Minibinder variants against an S1 RNA-binding domain

The target was an S1 RNA-binding domain-containing protein from Actinomycetes, possibly a single domain of it: MTESVSQRELAFLRTLRRGQVITGTVTEIAGFGVTFVDIGGFTAMINIPELSWRPISHPSDVVSVDQQITAEVLDVDIERRRVPLSLKALQDDPLVELQQRIGRTVTGPVTKAVPFGVFVRVEDDEHGFEGLLHNSEPGERTAEIGDVLTVKIAQVDVTRRRIGLTLAR

The starting design was a 64-residue minibinder: PDEITLNEEESLDQQLEKVYNFLLKTGDKDKARKYADELEEQSYKWTYKDHRYFGYFVDFIEAF

Here is the predicted structure of the unmutated complex.
Amino acid sequence: MTESVSQRELAFLRTLRRGQVITGTVTEIAGFGVTFVDIGGFTAMINIPELSWRPISHPSDVVSVDQQITAEVLDVDIERRRVPLSLKALQDDPLVELQQRIGRTVTGPVTKAVPFGVFVRVEDDEHGFEGLLHNSEPGERTAEIGDVLTVKIAQVDVTRRRIGLTLAR
Amino acid sequence: PDEITLNEEESLDQQLEKVYNFLLKTGDKDKARKYADELEEQSYKWTYKDHRYFGYFVDFIEAF
Repeated sequence: MTESVSQRELAFLRTLRRGQVITGTVTEIAGFGVTFVDIGGFTAMINIPELSWRPISHPSDVVSVDQQITAEVLDVDIERRRVPLSLKALQDDPLVELQQRIGRTVTGPVTKAVPFGVFVRVEDDEHGFEGLLHNSEPGERTAEIGDVLTVKIAQVDVTRRRIGLTLAR
Repeated sequence: PDEITLNEEESLDQQLEKVYNFLLKTGDKDKARKYADELEEQSYKWTYKDHRYFGYFVDFIEAF
């Protein structure tokens, strides 16, 4: 029976390919943050960075046990019996969309003050992106947490996930 | 010479300010980076936002 299960799993793995879009059911969110997904013949996994383009605190921000999900197969490692999946691969990166808004003026609250500047939330979402308004920007120096600032999106570095702001007005 | 001592009982913001002020006073990017690395040894207790803020700080040091 154990050998038969192993043969069935191996046969299933041989049907999968990188880039394949599949559905599955979340079976467990492990204490170390890996999400396990039953894909109909094998248990695959989603690492935390693959759950969302946005920063999340815990996988339960995005998925729940027993939830049916659709994901892209990132790799099929037959030797190690591993199939990493991605939810975010099937989504547009919202930071790329924000890059289209470079030069635009937005309003948002100061969410964090640090020695080198302040962070301002530039989206309405509670998990919205924050950008840095550097101390060297004219007019920045009196901003406090909770102040609502009018800022311009000056730079968006998609690879490094960085947003640079300047003051507007 | 100017040196700082990082105190784990202080908040991340307080320790970060020490490294920032050291960098401004001395201009010593290499030593400021070493202090930032020492601070990062405490990252097991940081929030996800703390990690992002720290990344911007490292960028600041490297660009200084």

The site centred on a hydrophobic patch made of target Pro115, Phe116, Phe119 and Leu132. Around it lay the target's charged Lys112, Glu130, Arg160, Arg161 and Arg162, and a loop carrying Pro55. The binder met this surface with its first and third helices. All structures and binding effects described here were computed predictions, not measurements. Each round was compared with the working design, the best sequence up to that point.

Round 1 made Lys49Gln + Asp59Asn in helix 3. Binder Lys49 had formed a salt bridge with target Glu130, and Asp59 had paired with target Arg160 and Arg162. Carrying these neutral amides, the binder was predicted to hold the target about as well as the starting design, which remained the working design. The variant could not be placed reliably on the target, but the result suggested that neither charge was essential.

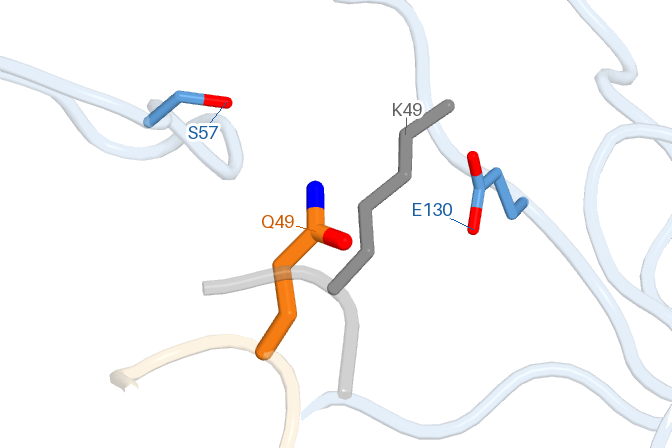
Lys49Gln is shown near target Ser57 and Glu130, with the old side chain gray, the new one orange and target residues blue. Each close-up shows one of several predicted models, with close polar atoms joined by dashes; the discussion ignores those that don't recur across predictions.

Round 2 made Tyr56Ile + Phe60Thr, also in helix 3. Binder Tyr56 had lain against target Phe116, Phe119, Leu132 and Arg162 and hydrogen-bonded to the backbone of Ile163, while binder Phe60 had touched target Phe116. The pair's predicted affinity trailed that of the working design, and it was dropped. No dependable pose emerged. The smaller side chains probably covered less of the hydrophobic patch, though the loss could not be assigned to either alone.

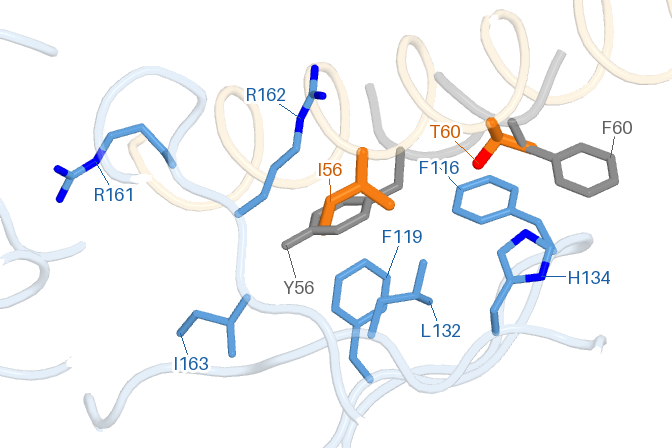
Tyr56Ile + Phe60Thr is shown with target residues including Phe116, Phe119, Leu132 and Ile163.

Round 3 made Tyr53Gln + Phe60Ser. In helix 3, Tyr53 had rested on target Lys112 and Phe119 and hydrogen-bonded to Glu130, and binder Phe60 had met target Phe116. This variant's computed binding was weaker than the working design's, so it was set aside. Its placement was uncertain, but trading aromatic rings for polar groups plausibly left less nonpolar surface to bury.

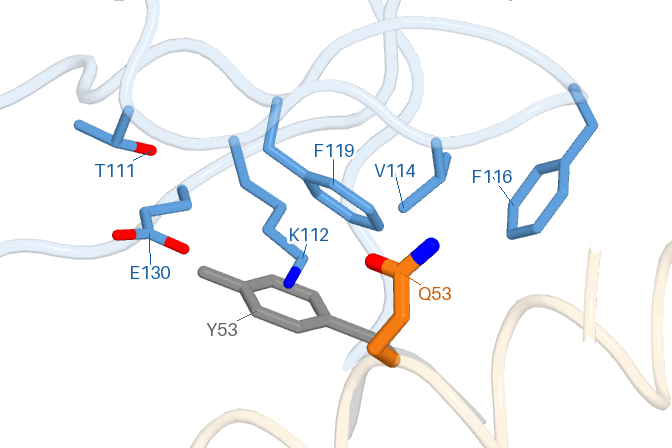
Tyr53Gln, laid onto the earlier design's pose, is shown with target residues including Lys112, Phe119 and Glu130.

Round 4 made Asp13Gly + Asp59Leu. Asp13, in helix 1, had formed a salt bridge with target Lys112, as binder Asp59 had with target Arg160 and Arg162. Incorporating both mutations reduced predicted affinity, and neither was kept. The new contacts could not be established. Lost charge pairing was one possible cause, and a flexible glycine loosening helix 1 was another.

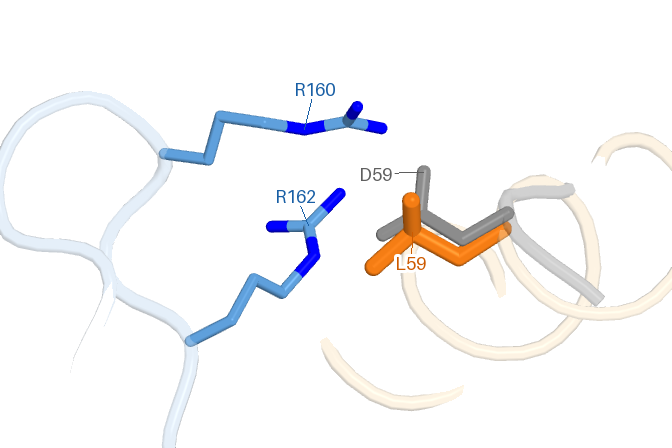
Asp59Leu, overlaid on the earlier design's pose, is shown with target Arg160 and Arg162.

Round 5 made Lys25Glu + Asp28Asn, in helix 1 and the loop after it. Neither original residue had kept a steady contact with the target. Carrying the pair, the binder formed a stronger predicted interaction and became the working design. The new residues made no steady contact either, so the contacts did not explain the gain.

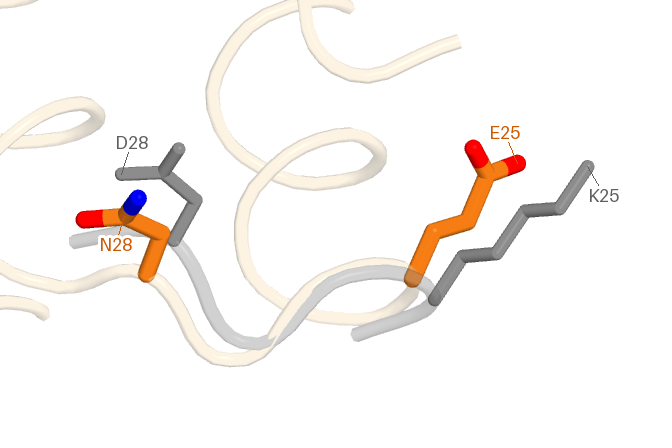
Lys25Glu + Asp28Asn is shown, with no target residue near enough to draw.

Round 6 made Leu16Phe + Asp59Asn + Phe60Val. In the working design, Leu16 of helix 1 had leaned on target Pro115 and Phe116, Asp59 had paired with target Arg160 and Arg162, and Phe60 had touched target Phe116 and His134. The modelled affinity of this combination fell below that of the working design, and it was discarded. No trustworthy pose was obtained. Crowding at position 16 or lost coverage at position 60 seemed likelier causes than Asp59Asn, which had been tolerated alongside Lys49Gln.

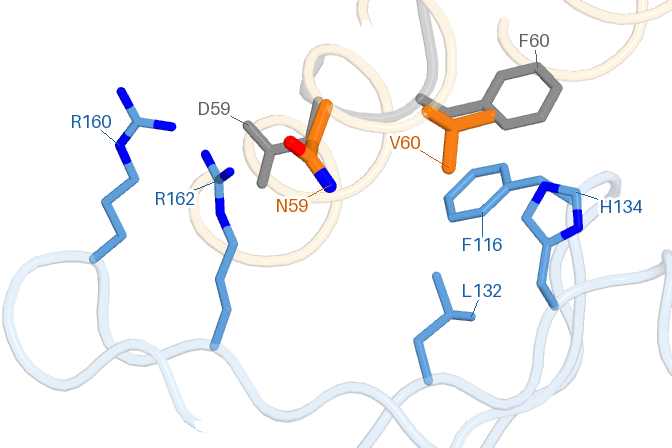
Phe60Val and Asp59Asn are shown with target Phe116, Leu132, His134, Arg160 and Arg162.

Round 7 made Asp13Ser alone, replacing the binder's salt-bridge partner for target Lys112. This variant was predicted to bind more weakly than the working design, so Asp13 stayed. Although the pose was unresolved, the single change tied the loss to this position. Serine, like the earlier glycine, had no negative charge to offer the lysine, which was the likely reason.

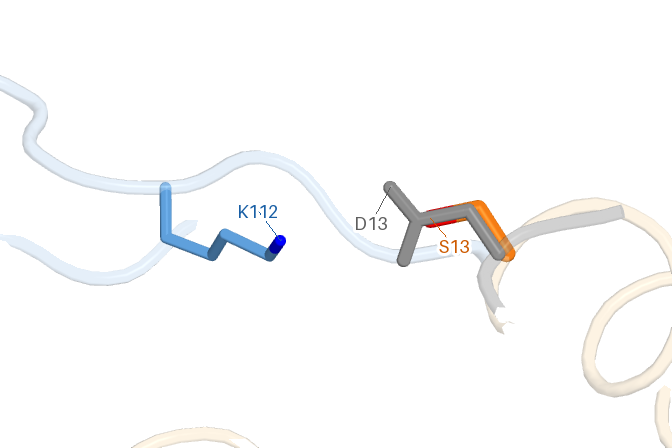
Asp13Ser is shown with target Lys112.

Round 8 made Tyr56Trp. The binder's tyrosine had sat among target Phe116, Phe119, Leu132 and Arg162, with a hydrogen bond to the Ile163 backbone. Incorporating tryptophan lowered the expected affinity, and tyrosine was retained. The variant had no well-defined placement. An aromatic ring alone was apparently not enough, perhaps because the indole was too bulky for the space and lacked the tyrosine hydroxyl.

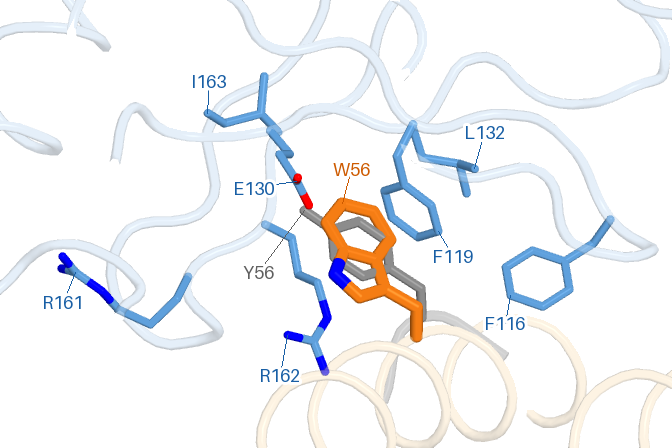
Tyr56Trp is shown among target residues including Phe116, Phe119, Leu132, Arg162 and Ile163.

Round 9 made Arg52Leu in helix 3. Arg52 had lain against target Pro55, although its initial salt bridge with target Glu130 was no longer seen in the working design. With leucine, the binder was predicted to bind more tightly, and this became the working design. Leu52 only grazed target Arg161. The gain therefore probably owed less to new packing than to removing a positive charge near the target's arginines.

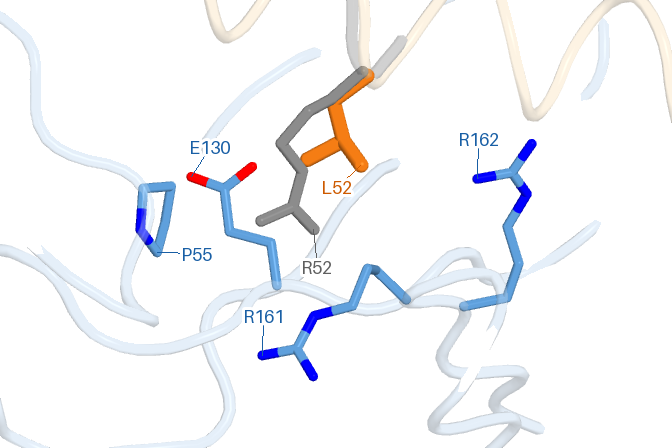
Arg52Leu is shown with target Pro55, Glu130, Arg161 and Arg162.

Round 10 made Gly55Asp + Tyr56Glu + Phe60Met in helix 3. The Gly55 backbone had hydrogen-bonded to target Arg162, Tyr56 had covered the hydrophobic patch and bonded to target Ile163, and Phe60 had touched target Phe116. The resulting predicted affinity fell far short of the working design's, and the variant was dropped. Asp55 kept the backbone bond, and Met60 still reached target Phe116. Glu56 touched target Phe119 and Leu132 and formed a salt bridge with Arg162, but lost Phe116 and Ile163.

Elsewhere, binder Lys49 gained packing against target Glu130, and Leu52 against target Phe119, while target Pro115 lost its contact with binder Leu16 and its hydrogen bond from binder Tyr20. The new salt bridge probably could not repay the cost of putting a charge where a ring had been, though no mutation was tested alone.

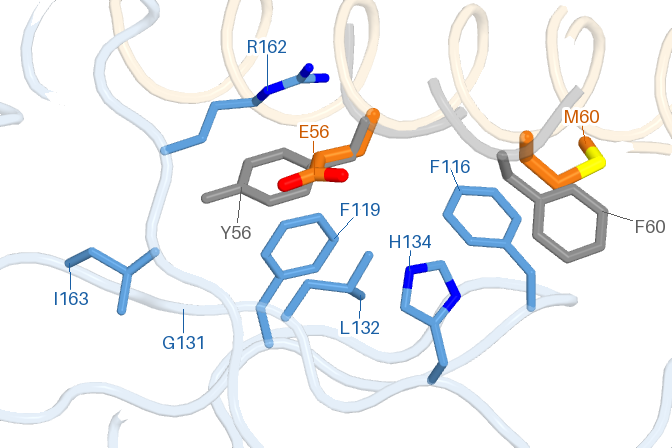
Tyr56Glu and Phe60Met are shown with target residues including Phe116, Phe119, Leu132 and Arg162.

Round 11 made Leu12Phe + Phe64Gln, in helix 1 and at the binder's C-terminus, where neither residue had consistently touched the target. This variant's computed binding was stronger than that of the working design, which it replaced. Phe12 and Gln64 made no lasting target contact, although binder Leu52 now rested on target Pro55. Any benefit was presumably indirect.

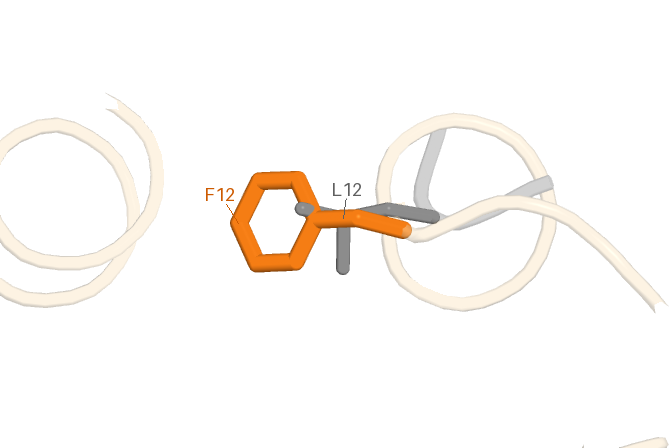
Leu12Phe is shown, with no target residue within drawing range.

Round 12 made Glu10Asp + Leu39Met + Leu52Met. Binder Glu10, in a loop, and Leu39, in helix 2, had lacked steady target contacts, while Leu52 had touched target Pro55. Incorporating the three raised predicted affinity, and all were carried forward. Met52 lay against target Glu130, and the other two still had no regular partner on the target. A flexible, uncharged methionine may have suited this charged rim, but its share of the gain was not isolated.

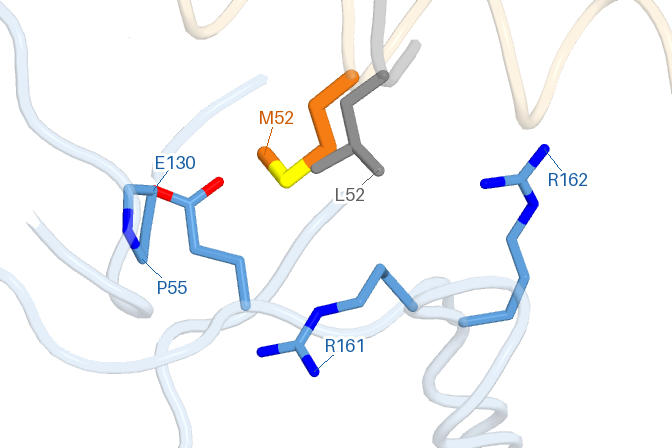
Leu52Met is shown with target Pro55, Glu130, Arg161 and Arg162.

Round 13 made Phe57Ile + Phe60Asn. Both helix 3 rings had pressed against target Phe116, and Phe60 had also met target His134. Carrying these mutations, the binder formed a far weaker predicted interaction than the working design, which was kept. Both new residues still touched target Phe116, and Asn60 hydrogen-bonded to target His134. In helix 1, Leu16 gained a contact with target Val114, but binder Glu17 lost its packing on target Pro115, and binder Tyr20 its hydrogen bond to that residue. The rings had plausibly both enclosed target Phe116 and helped to seat helix 1.

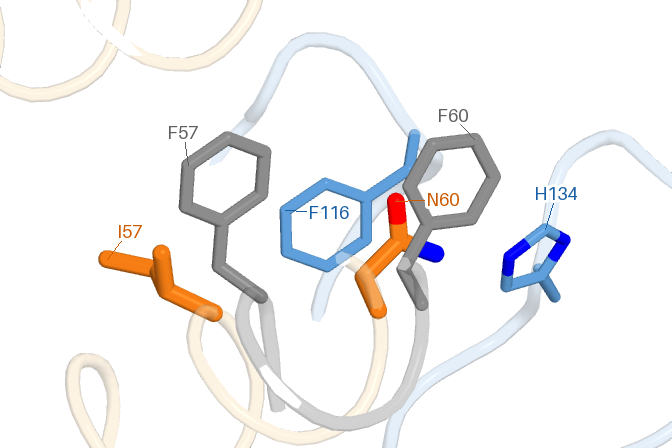
Phe57Ile + Phe60Asn is shown with target Phe116 and His134.

Round 14 made Met52Arg, restoring the starting residue where methionine had touched target Glu130. The predicted affinity with arginine trailed that of the working design, so Met52 stayed. Arg52 rested on target Pro55 but brought its charge close to target Arg161. Binder Tyr48 also lost contact with target Pro55, while binder Tyr20 gained a hydrogen bond to target Asn135. Repulsion between the arginines was the likely cost, consistent with round 9.

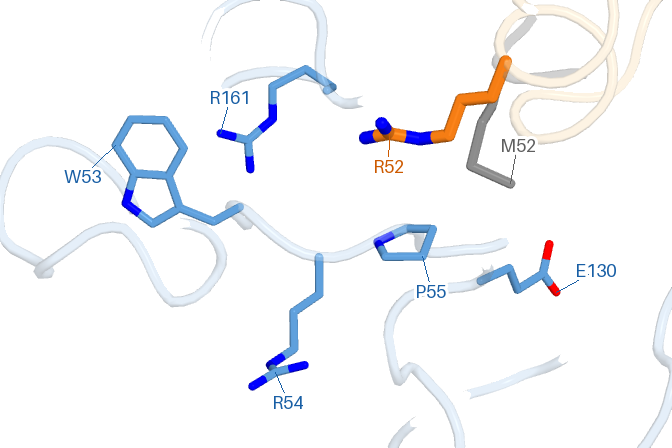
Met52Arg is shown with target residues including Pro55, Glu130 and Arg161.

Round 15 made Ile4Leu + Tyr48Ser. Ile4, in the binder's opening loop, had held no steady contact, whereas Tyr48 of helix 3 had spread over target Ile48, Pro49, Pro55 and Ile56. This variant's modelled binding was on par with that of the working design, which stayed unchanged. Ser48 touched only target Ile56, which binder Lys49 now also reached. The tyrosine's broad contact thus seemed to contribute little, unless the other changes offset its loss.

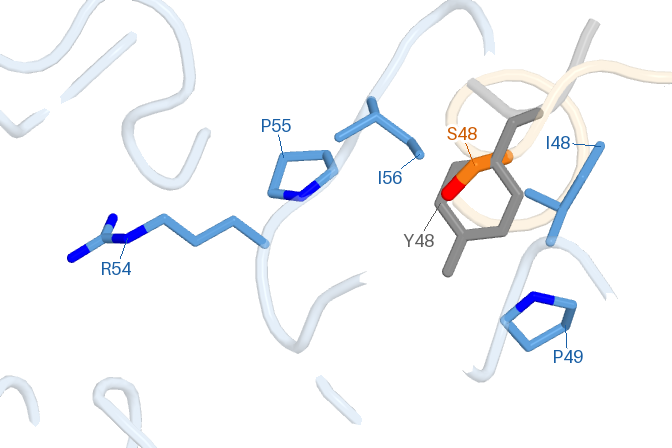
Tyr48Ser is shown with target Ile48, Pro49, Arg54, Pro55 and Ile56.

Round 16 made Thr5Val + Val58Ile, in the opening loop and helix 3, at positions without persistent target contacts. Incorporating them left predicted affinity about the same, and they were not adopted. Neither new side chain engaged the target steadily, which fitted the lack of effect.

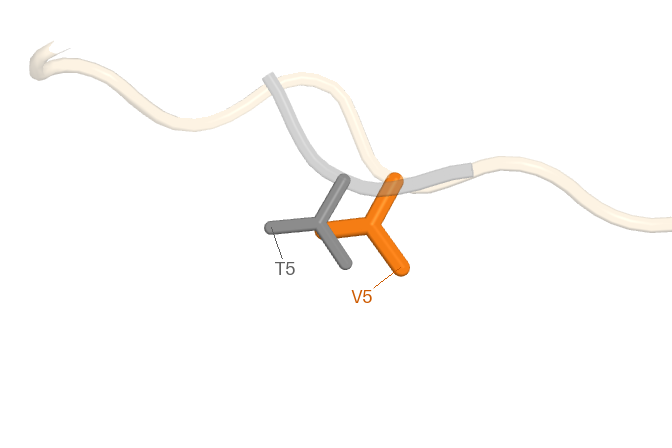
Thr5Val is shown, with no target residue close enough to appear.

The best design overall came from round 12 and was predicted to bind far better than the start, with a confidently modelled interface. It carried Glu10Asp + Leu12Phe + Lys25Glu + Asp28Asn + Leu39Met + Arg52Met + Phe64Gln.

Its sequence was: PDEITLNEEDSFDQQLEKVYNFLLETGNKDKARKYADEMEEQSYKWTYKDHMYFGYFVDFIEAQ

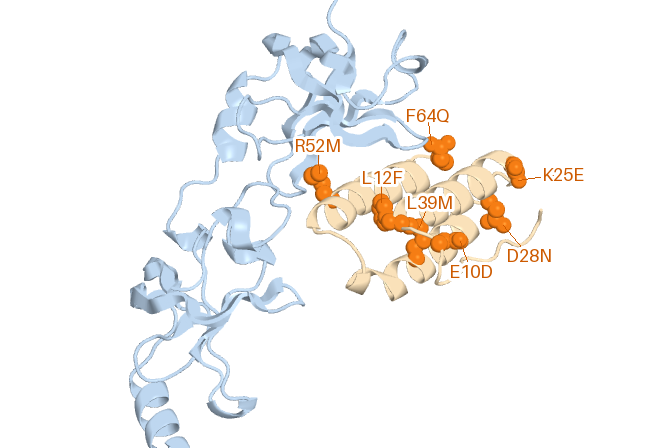
The whole final complex is shown with the target pale blue, the binder pale orange and the side chains that differ from the start as orange spheres.

The predictions favored a binder that covered the target's hydrophobic patch with the aromatic face of helix 3. That meant tyrosine at 53 to meet target Phe119 and Glu130, tyrosine at 56 to fill the patch and bond to the target Ile163 backbone, and phenylalanines at 57 and 60 against target Phe116. Variants with smaller, polar or charged residues there all fared worse, though only position 56 was changed alone, and there even tryptophan was disfavored. On helix 1, the favored arrangement had an acidic residue at 13 facing target Lys112, with binder Leu16, Glu17 and Tyr20 around target Pro115.

At binder position 52, the predictions preferred uncharged methionine or leucine and disfavored arginine beside target Arg161. Binder Tyr48, Lys49 and Asp59 appeared more tolerant than their contacts implied, while some mutations away from the interface improved predicted binding for reasons that remained unclear. The main thing to avoid was giving up the central rings, whose loss was accompanied by much weaker predicted binding even when a new salt bridge or hydrogen bond formed.